Scientist: The target is an archaeal exosome protein: MGVHHVTWVCHGSAVSNLDIISDAMRWLSCDSGEIEISKITSHHGSDQFILKVKMGKSKKSIQSLVRLGEENLRYLIETIEDKLTEKNELHLRINLESLLAQNVTLSNTAGTPVVKGVIKFQVYPNQSARTVASEVLQSCLTDV

The starting minibinder is: DEVEVFDISDEDLLFLFDLVDGYTLLTEPPGSFEVNADLEEENPVVLYYDEDTGKYYVFIYIGYPSNTIRAEDADYIYELTKEQYEEVRELLQ

Folding the sequences together gives this model.
């Protein structure tokens, strides 16, 4: 009960970063799925690529969310009322540079290289979405 | 204000990133909007003309599995010249 799926997405523009970004996303997702890679080659010397990984099972989603760490999880819980959408989603951004070193730093700024995340909560009729989301995030704290 | 919403494939998103490479990148949304759309490809792109300032923008969203598209959720925002806006619009059509 609680989480439907988690998705991580990253855009990049350099071939040499593809392997490093993939490694970071494998770490973040706890190797829970294949990274889907879409790529084009620019004639100006840089490639463009998009990497995606989706954890479609709640256990795998929780494992990945534990990687956010205690400080970030507590921040998300504290701010959940303001951040949770009508579609029972929580959107977040992780600073890419920090993630490459396995440090998870949440970012609020557009235009900075990030890994974009979406948490979709499973909320049944007569449940409070805020309570469900808070309980999921709190369960991630007990798995440290 | 004029607002157009597109939902593009990953391949077209990659071509868009190639086109806008070197355009003026913003770190904050220049305003706010909320638009609802049915998304199949999950990469919305919003073209925006602000009548008050006379400025053009493109908002780019990557892997956005929500039908509620808000300015604050954009991953990349570029301020466009009119010529750049027309080039981007042509690519998205």
């Amino acid at each position: 009960m609680g989480v439907h799926h988690v998705t991580w997405v990253c855009h990049g523009s350099a071939v040499s970063n593809l392997d490093i970004i993939s490694d970071a996303m494998r770490w973040l997702s706890c190797d829970s799925g294949e990274i889907e890679i879409s790529k084009i080659t620019s004639h100006h010397g840089s490639d463009q690529f998009i990497l995606k990984v989706k954890m479609g099972k709640s256990k795998k989603s929780i494992q990945s969310l534990v990687r956010l760490g205690e400080e970030n999880l507590r921040y998300l819980i504290e701010t959940i009322e303001d951040k949770l959408t009508e579609k029972n989603e929580l959107h977040l951004r992780i600073n890419l540079e920090s993630l490459l070193a396995q440090n998870v730093t949440l970012s609020n700024t557009a235009g900075t290289p990030v890994v974009k995340g979406v948490i979709k909560f499973q909320v049944y009729p007569n449940q409070s979405a805020r309570t469900v989301a808070s309980e999921v995030l709190q369960s991630c704290l007990t798995d440290v | 204000d004029e607002v157009e919403v597109f939902d593009i494939s990953d391949e077209d998103l990659l071509f868009l990133f190639d086109l806008v490479d070197g355009y003026t990148l913003l770190t904050e949304p220049p305003g706010s909007f909320e638009v609802n759309a049915d998304l199949e490809e999950e990469n919305p792109v919003v073209l925006y003309y602000d009548e008050d300032t006379g400025k053009y923008y493109v908002f780019i969203y990557i892997g956005y599995p929500s039908n509620t598209i808000r300015a604050e959720d954009a991953d990349y925002i570029y301020e466009l010249t009119k010529e750049q806006y027309e080039e981007v619009r042509e690519l998205l059509q």

Colleague: All structures and changes in binding discussed here are computed predictions, not laboratory observations.

Scientist: What happens with the binder edits R70I and D73Y?

Colleague: The mutant scores level with the start, which remains the running best. Strand position 70 has no lasting target contact with either side chain. Loop position 73 keeps its hydrogen bond to target R93, plausibly because that bond uses the binder's backbone.

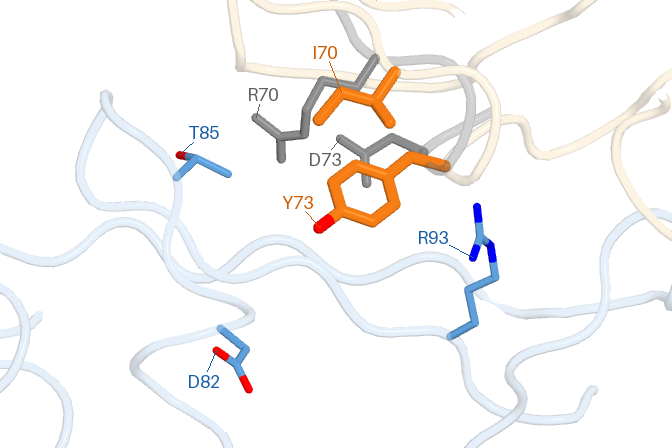
R70I and D73Y near target D82, T85 and R93, with old side chains gray, new ones orange and target residues blue. Dashes in these pictures mark polar contacts in a single prediction; a bond that most other predictions lack is treated as absent in the text.

Scientist: And L26F with I77Q?

Colleague: Predicted binding is about the same, so neither is kept. Loop position 26 loses only a faint touch on target A110 and G111, while strand position 77 grazes A110 before and after.

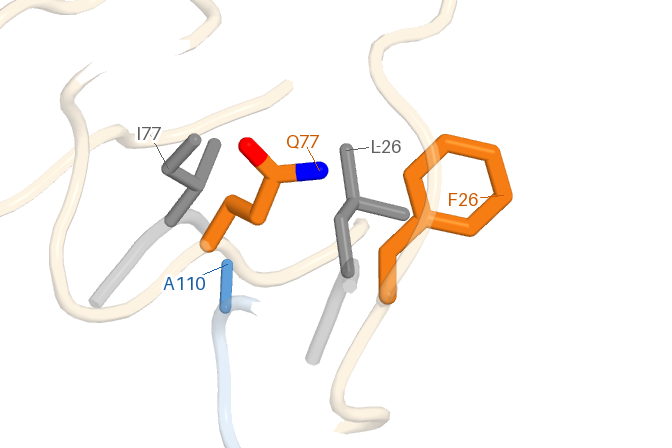
L26F and I77Q, with target A110.

Scientist: What does G22D do?

Colleague: It makes no appreciable difference and is dropped. Neither glycine nor aspartate engages the target steadily from this loop position.

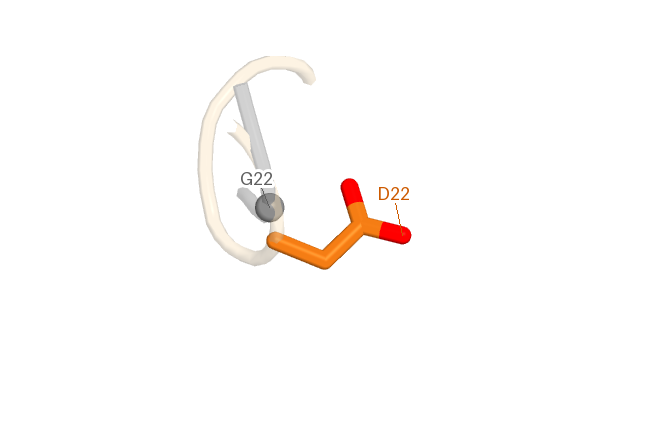
G22D, with no target residue close enough to draw.

Scientist: How about L25K?

Colleague: It scores on a par with the start, which stays. Both loop residues rest against target G111, so lysine's hydrocarbon stem may stand in for leucine.

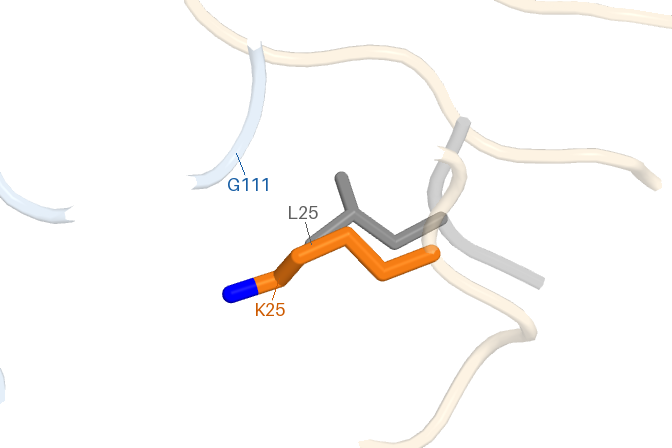
L25K, with target G111.

Scientist: What about D18N together with D73Y?

Colleague: Predicted binding hardly moves, and both are set aside. Helix position 18 trades packing and a hydrogen bond with target S42 for a bond to the backbone of target S46. Binder Y73 lies against target H91 instead of bonding to R93, and binder Y76 gains packing against target H11. These exchanges may cancel out.

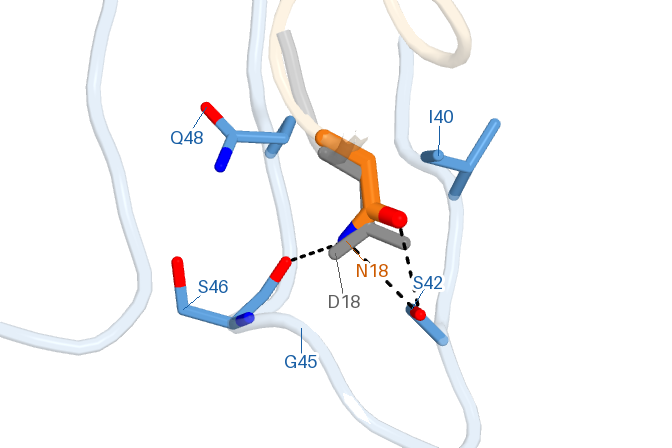
D18N, with target I40, S42, G45, S46 and Q48.

Scientist: How does L14W fare?

Colleague: It is predicted to bind more tightly and becomes the running best. The helix leucine nestles against target S38, K39, I40, Q48, F49 and I50, whereas tryptophan lies against S42 and Q48, and the binder shifts. Binder D10 swaps its salt bridge with target K52 for contact with I40, and binder L13 and F15 lose their packing. Binder E34 now reaches target T85 and the backbone of E86. The bulky ring may therefore help by changing how the whole binder sits.

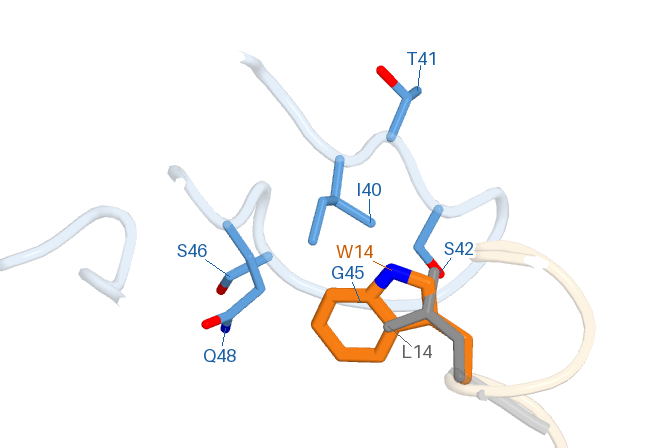
L14W near target I40, S42 and Q48, with the old binder laid onto the new pose.

Scientist: From there, what do W14I and R70M do?

Colleague: The mutant scores far below the running best. The pose shifts, isoleucine settles against target S38, I40, Q48 and I50, and the earlier helix contacts return while binder E34 lets go. Methionine also removes a hydrogen bond that binder R70 now makes to the backbone of target K83. Either edit could be responsible.

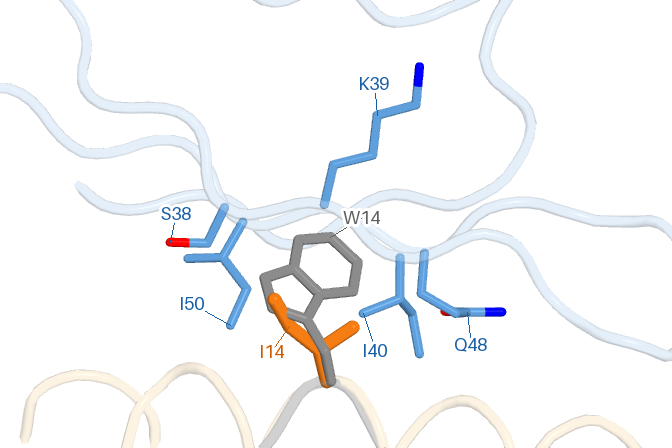
W14I near target S38, I40, Q48 and I50, with the old binder laid onto the new pose.

Scientist: And F17L with D21Q?

Colleague: Predicted binding is stronger, so both join W14 in the running best. Neither helix position 17 nor loop position 21 holds a target contact before or after, and binder D75 loses its salt bridge to target R93. The contacts don't explain the gain.

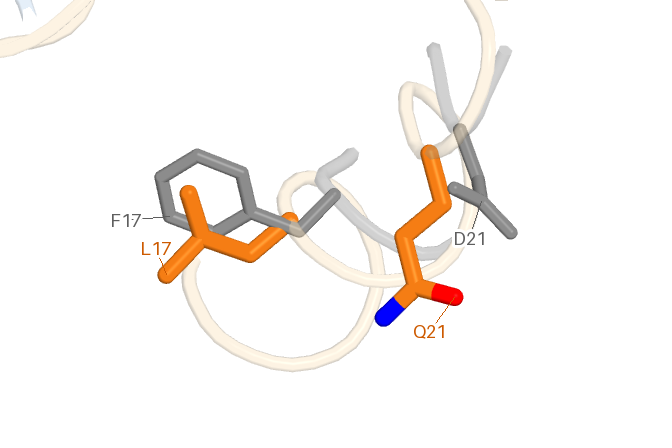
F17L and D21Q, with no target residue close enough to draw.

Scientist: What comes of W14L plus G22D?

Colleague: The pair is expected to hurt and is dropped. Leucine meets target I40 and Q48, where tryptophan covers S42, G45 and Q48. Despite some new contacts elsewhere, binder E34, N36 and I62 lose links to target T85, K87 and K116, respectively. Position 22 still makes no steady contact and G22D alone was neutral earlier, so losing the ring is the likelier cause.

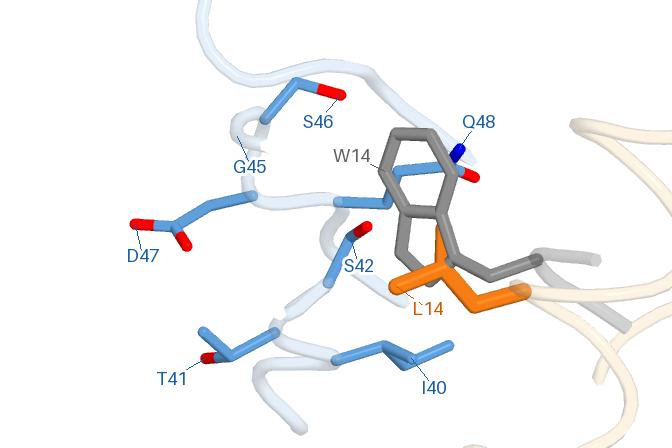
W14L, with target I40, S42, G45 and Q48.

Scientist: How about G63V and E72D?

Colleague: This mutant is predicted to bind more weakly. In the binder's loops, valine presses on target I50, which glycine only brushes, and position 72 stays marginal near target R93. Binder D75 even regains its salt bridge to R93, so the contacts offer no clear reason. Perhaps the loop needs glycine's flexibility, but that edit isn't isolated.

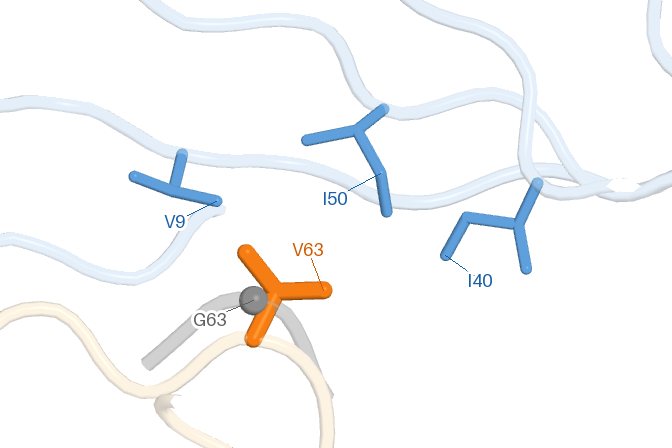
G63V, with target V9, I40 and I50.

Scientist: What does S66N do?

Colleague: Predicted binding is far weaker. The loop serine hydrogen-bonds to target E89 and H91, and with asparagine the binder cannot be placed reliably. The longer amide probably cannot reproduce the small hydroxyl's geometry, so serine stays.

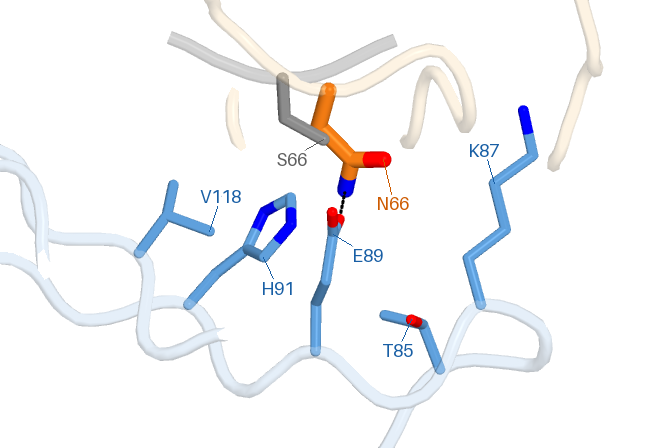
S66N, with target T85, K87, E89, H91 and V118.

Scientist: And E34H with Y64T?

Colleague: They score far below the running best. On its strand, binder E34 leans on target T85 and bonds to the backbone of E86, despite their like charges; histidine merely rests against E86. In the loop, threonine loses tyrosine's hydrogen bond to target H91 and only skims K116. Both losses could matter.

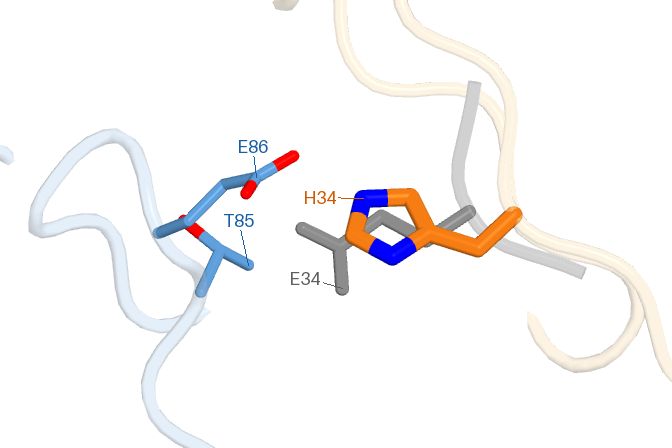
E34H, with target T85 and E86.

Scientist: What about E11H and I62L?

Colleague: Together they are expected to hurt badly, and no dependable pose emerges. Binder E11, in the helix, only grazes target H43, whereas loop residue I62 fits against target H11 and I50 and bonds through its backbone to K116. That makes the altered branching at 62 the likelier cause, though E11H may contribute.

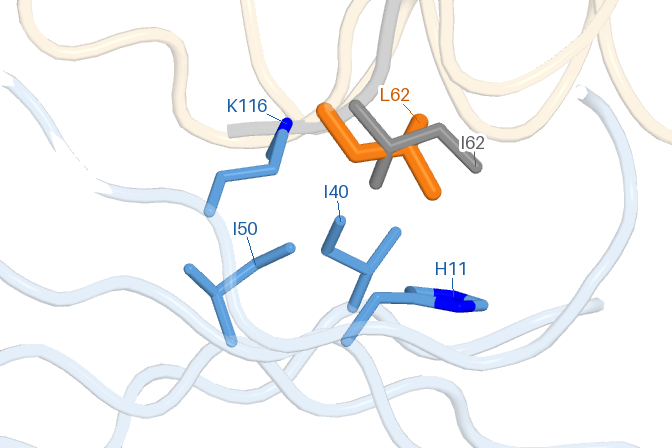
I62L, with target H11, I40, I50 and K116.

Scientist: How does E34H fare with P65V?

Colleague: Predicted binding is much weaker. Valine keeps proline's contacts with target T7, V9 and V118 and adds K52. Binder H34 and N36 hydrogen-bond to target E86, but position 34 no longer lies against T85. Losing the glutamate or proline's restraint on the loop may outweigh the added contacts.

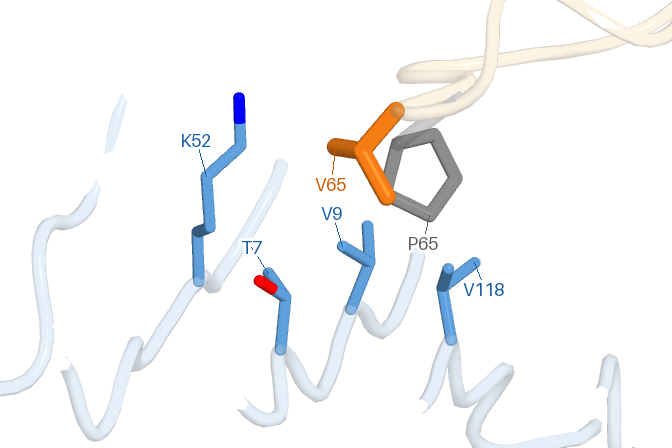
P65V, with target T7, V9, K52 and V118.

Scientist: And E34L with S66I?

Colleague: The mutant scores far below the running best, with no trustworthy placement on the target. Neither hydrocarbon side chain can replace the hydrogen bonds to target E86, E89 and H91. That fits a need for particular polar groups here, without separating the edits.

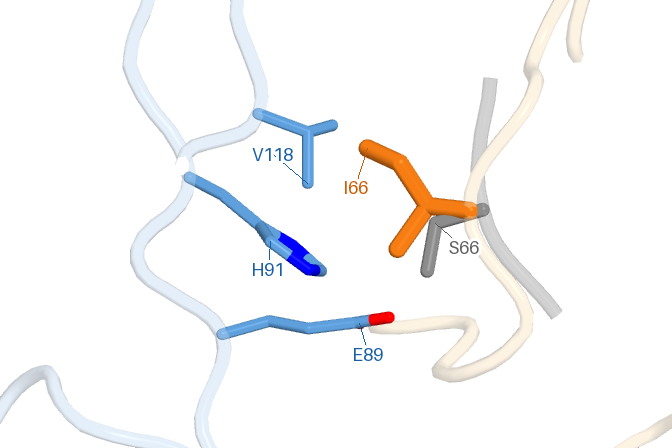
S66I, with target E89, H91 and V118.

Scientist: What happens with L13A and L26W?

Colleague: The mutant is predicted to bind more tightly and becomes the running best. In the helix, alanine gives up a faint touch on target I40, while the loop tryptophan just brushes target A110, as leucine does. Elsewhere, binder D75 gains packing and Y76 a hydrogen bond with target H11, though binder W14, E34 and A74 lose contacts with target S42, T85 and R93, respectively. The benefit may be indirect, and neither edit can claim it alone.

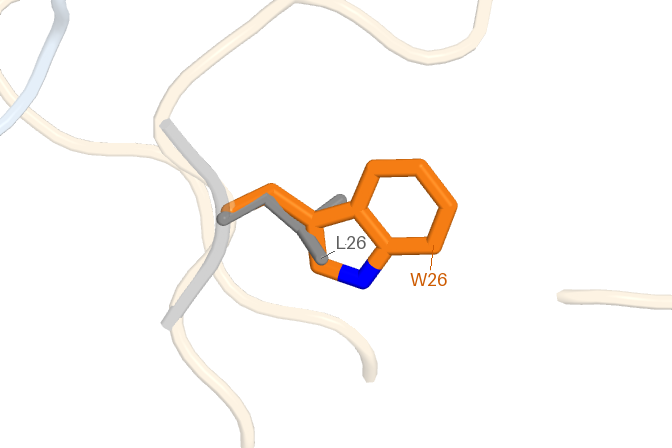
L26W, with no target residue close enough to draw.

Scientist: What does D75Y do?

Colleague: It is expected to hurt greatly. The strand aspartate forms salt bridges with target R93 and K116 in the running best. Tyrosine keeps the backbone bond to target G111 and both packs and hydrogen-bonds with H11 and V114, but carries no charge. Binder I62 also loses its hold on target H11 and K116. Lost charge pairing and added bulk probably both count.

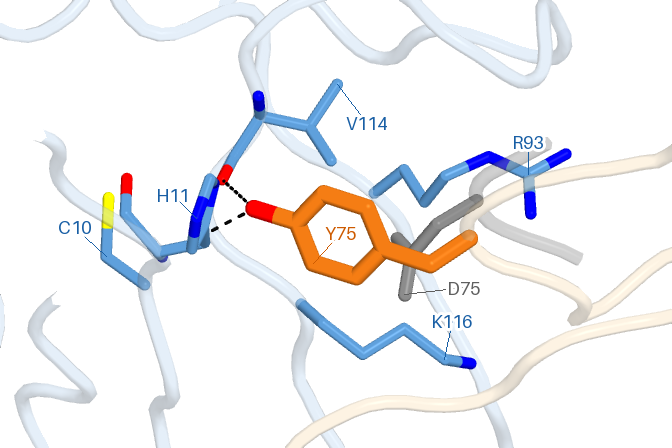
D75Y, with target H11, R93, V114 and K116.

Scientist: And I62T?

Colleague: Predicted binding is far weaker. Threonine keeps the backbone bond to target K116 and adds a hydrogen bond to H11, but loses the hydrophobic contact with I50. Binder Y64 loses its bond to target H91, and binder D75 and Y76 lose contacts with target H11. Isoleucine seems to support this whole neighbourhood.

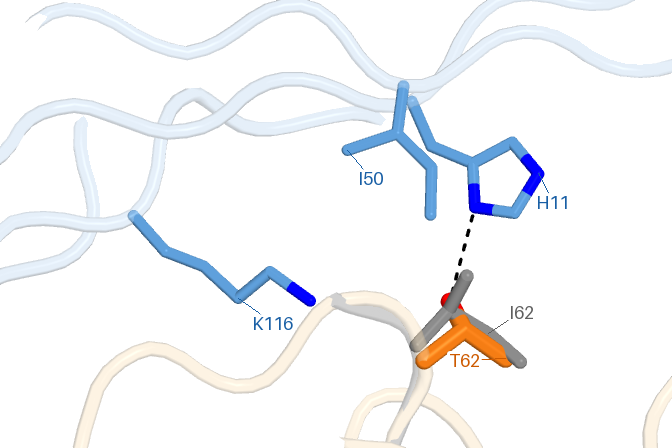
I62T, with target H11, I50 and K116.

Scientist: Which design comes out best overall?

Colleague: The one carrying L13A, L14W, F17L, D21Q and L26W, which scores far above the start and has a confidently predicted interface. Its sequence is: DEVEVFDISDEDAWFLLDLVQGYTLWTEPPGSFEVNADLEEENPVVLYYDEDTGKYYVFIYIGYPSNTIRAEDADYIYELTKEQYEEVRELLQ

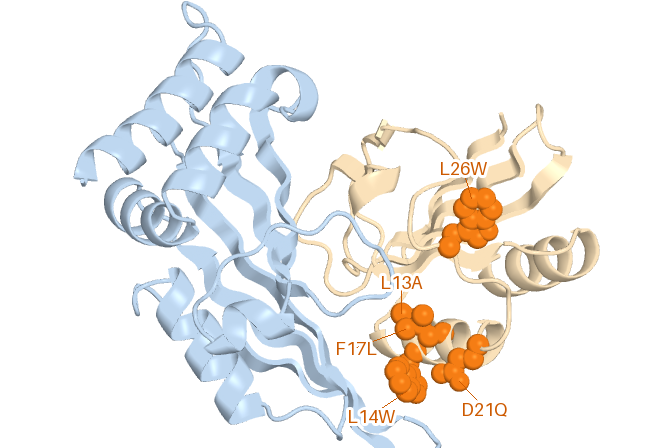
The final complex, with the target pale blue, the binder pale orange and side chains that differ from the start as orange spheres.

Scientist: So what does this target want from a binder?

Colleague: The predictions favor a large aromatic at binder position 14 against target Q48, isoleucine at 62 against target H11 and I50, a small hydroxyl at 66 for target E89 and H91, and aspartate at 75 for target R93 and K116. Single edits support each of these.

Paired edits suggest, less firmly, keeping binder E34 and R70 for the target backbone at E86 and K83, and a loop with glycine at 63, tyrosine at 64 for target H91, and proline at 65 for target T7, V9 and V118. Binder L17 with Q21, and A13 with W26, are favored as pairs despite little direct contact.

The predictions argue against shrinking position 14, making 62 polar, enlarging 66 or replacing the charge at 75 with a bulky ring, even when the substitute makes new contacts.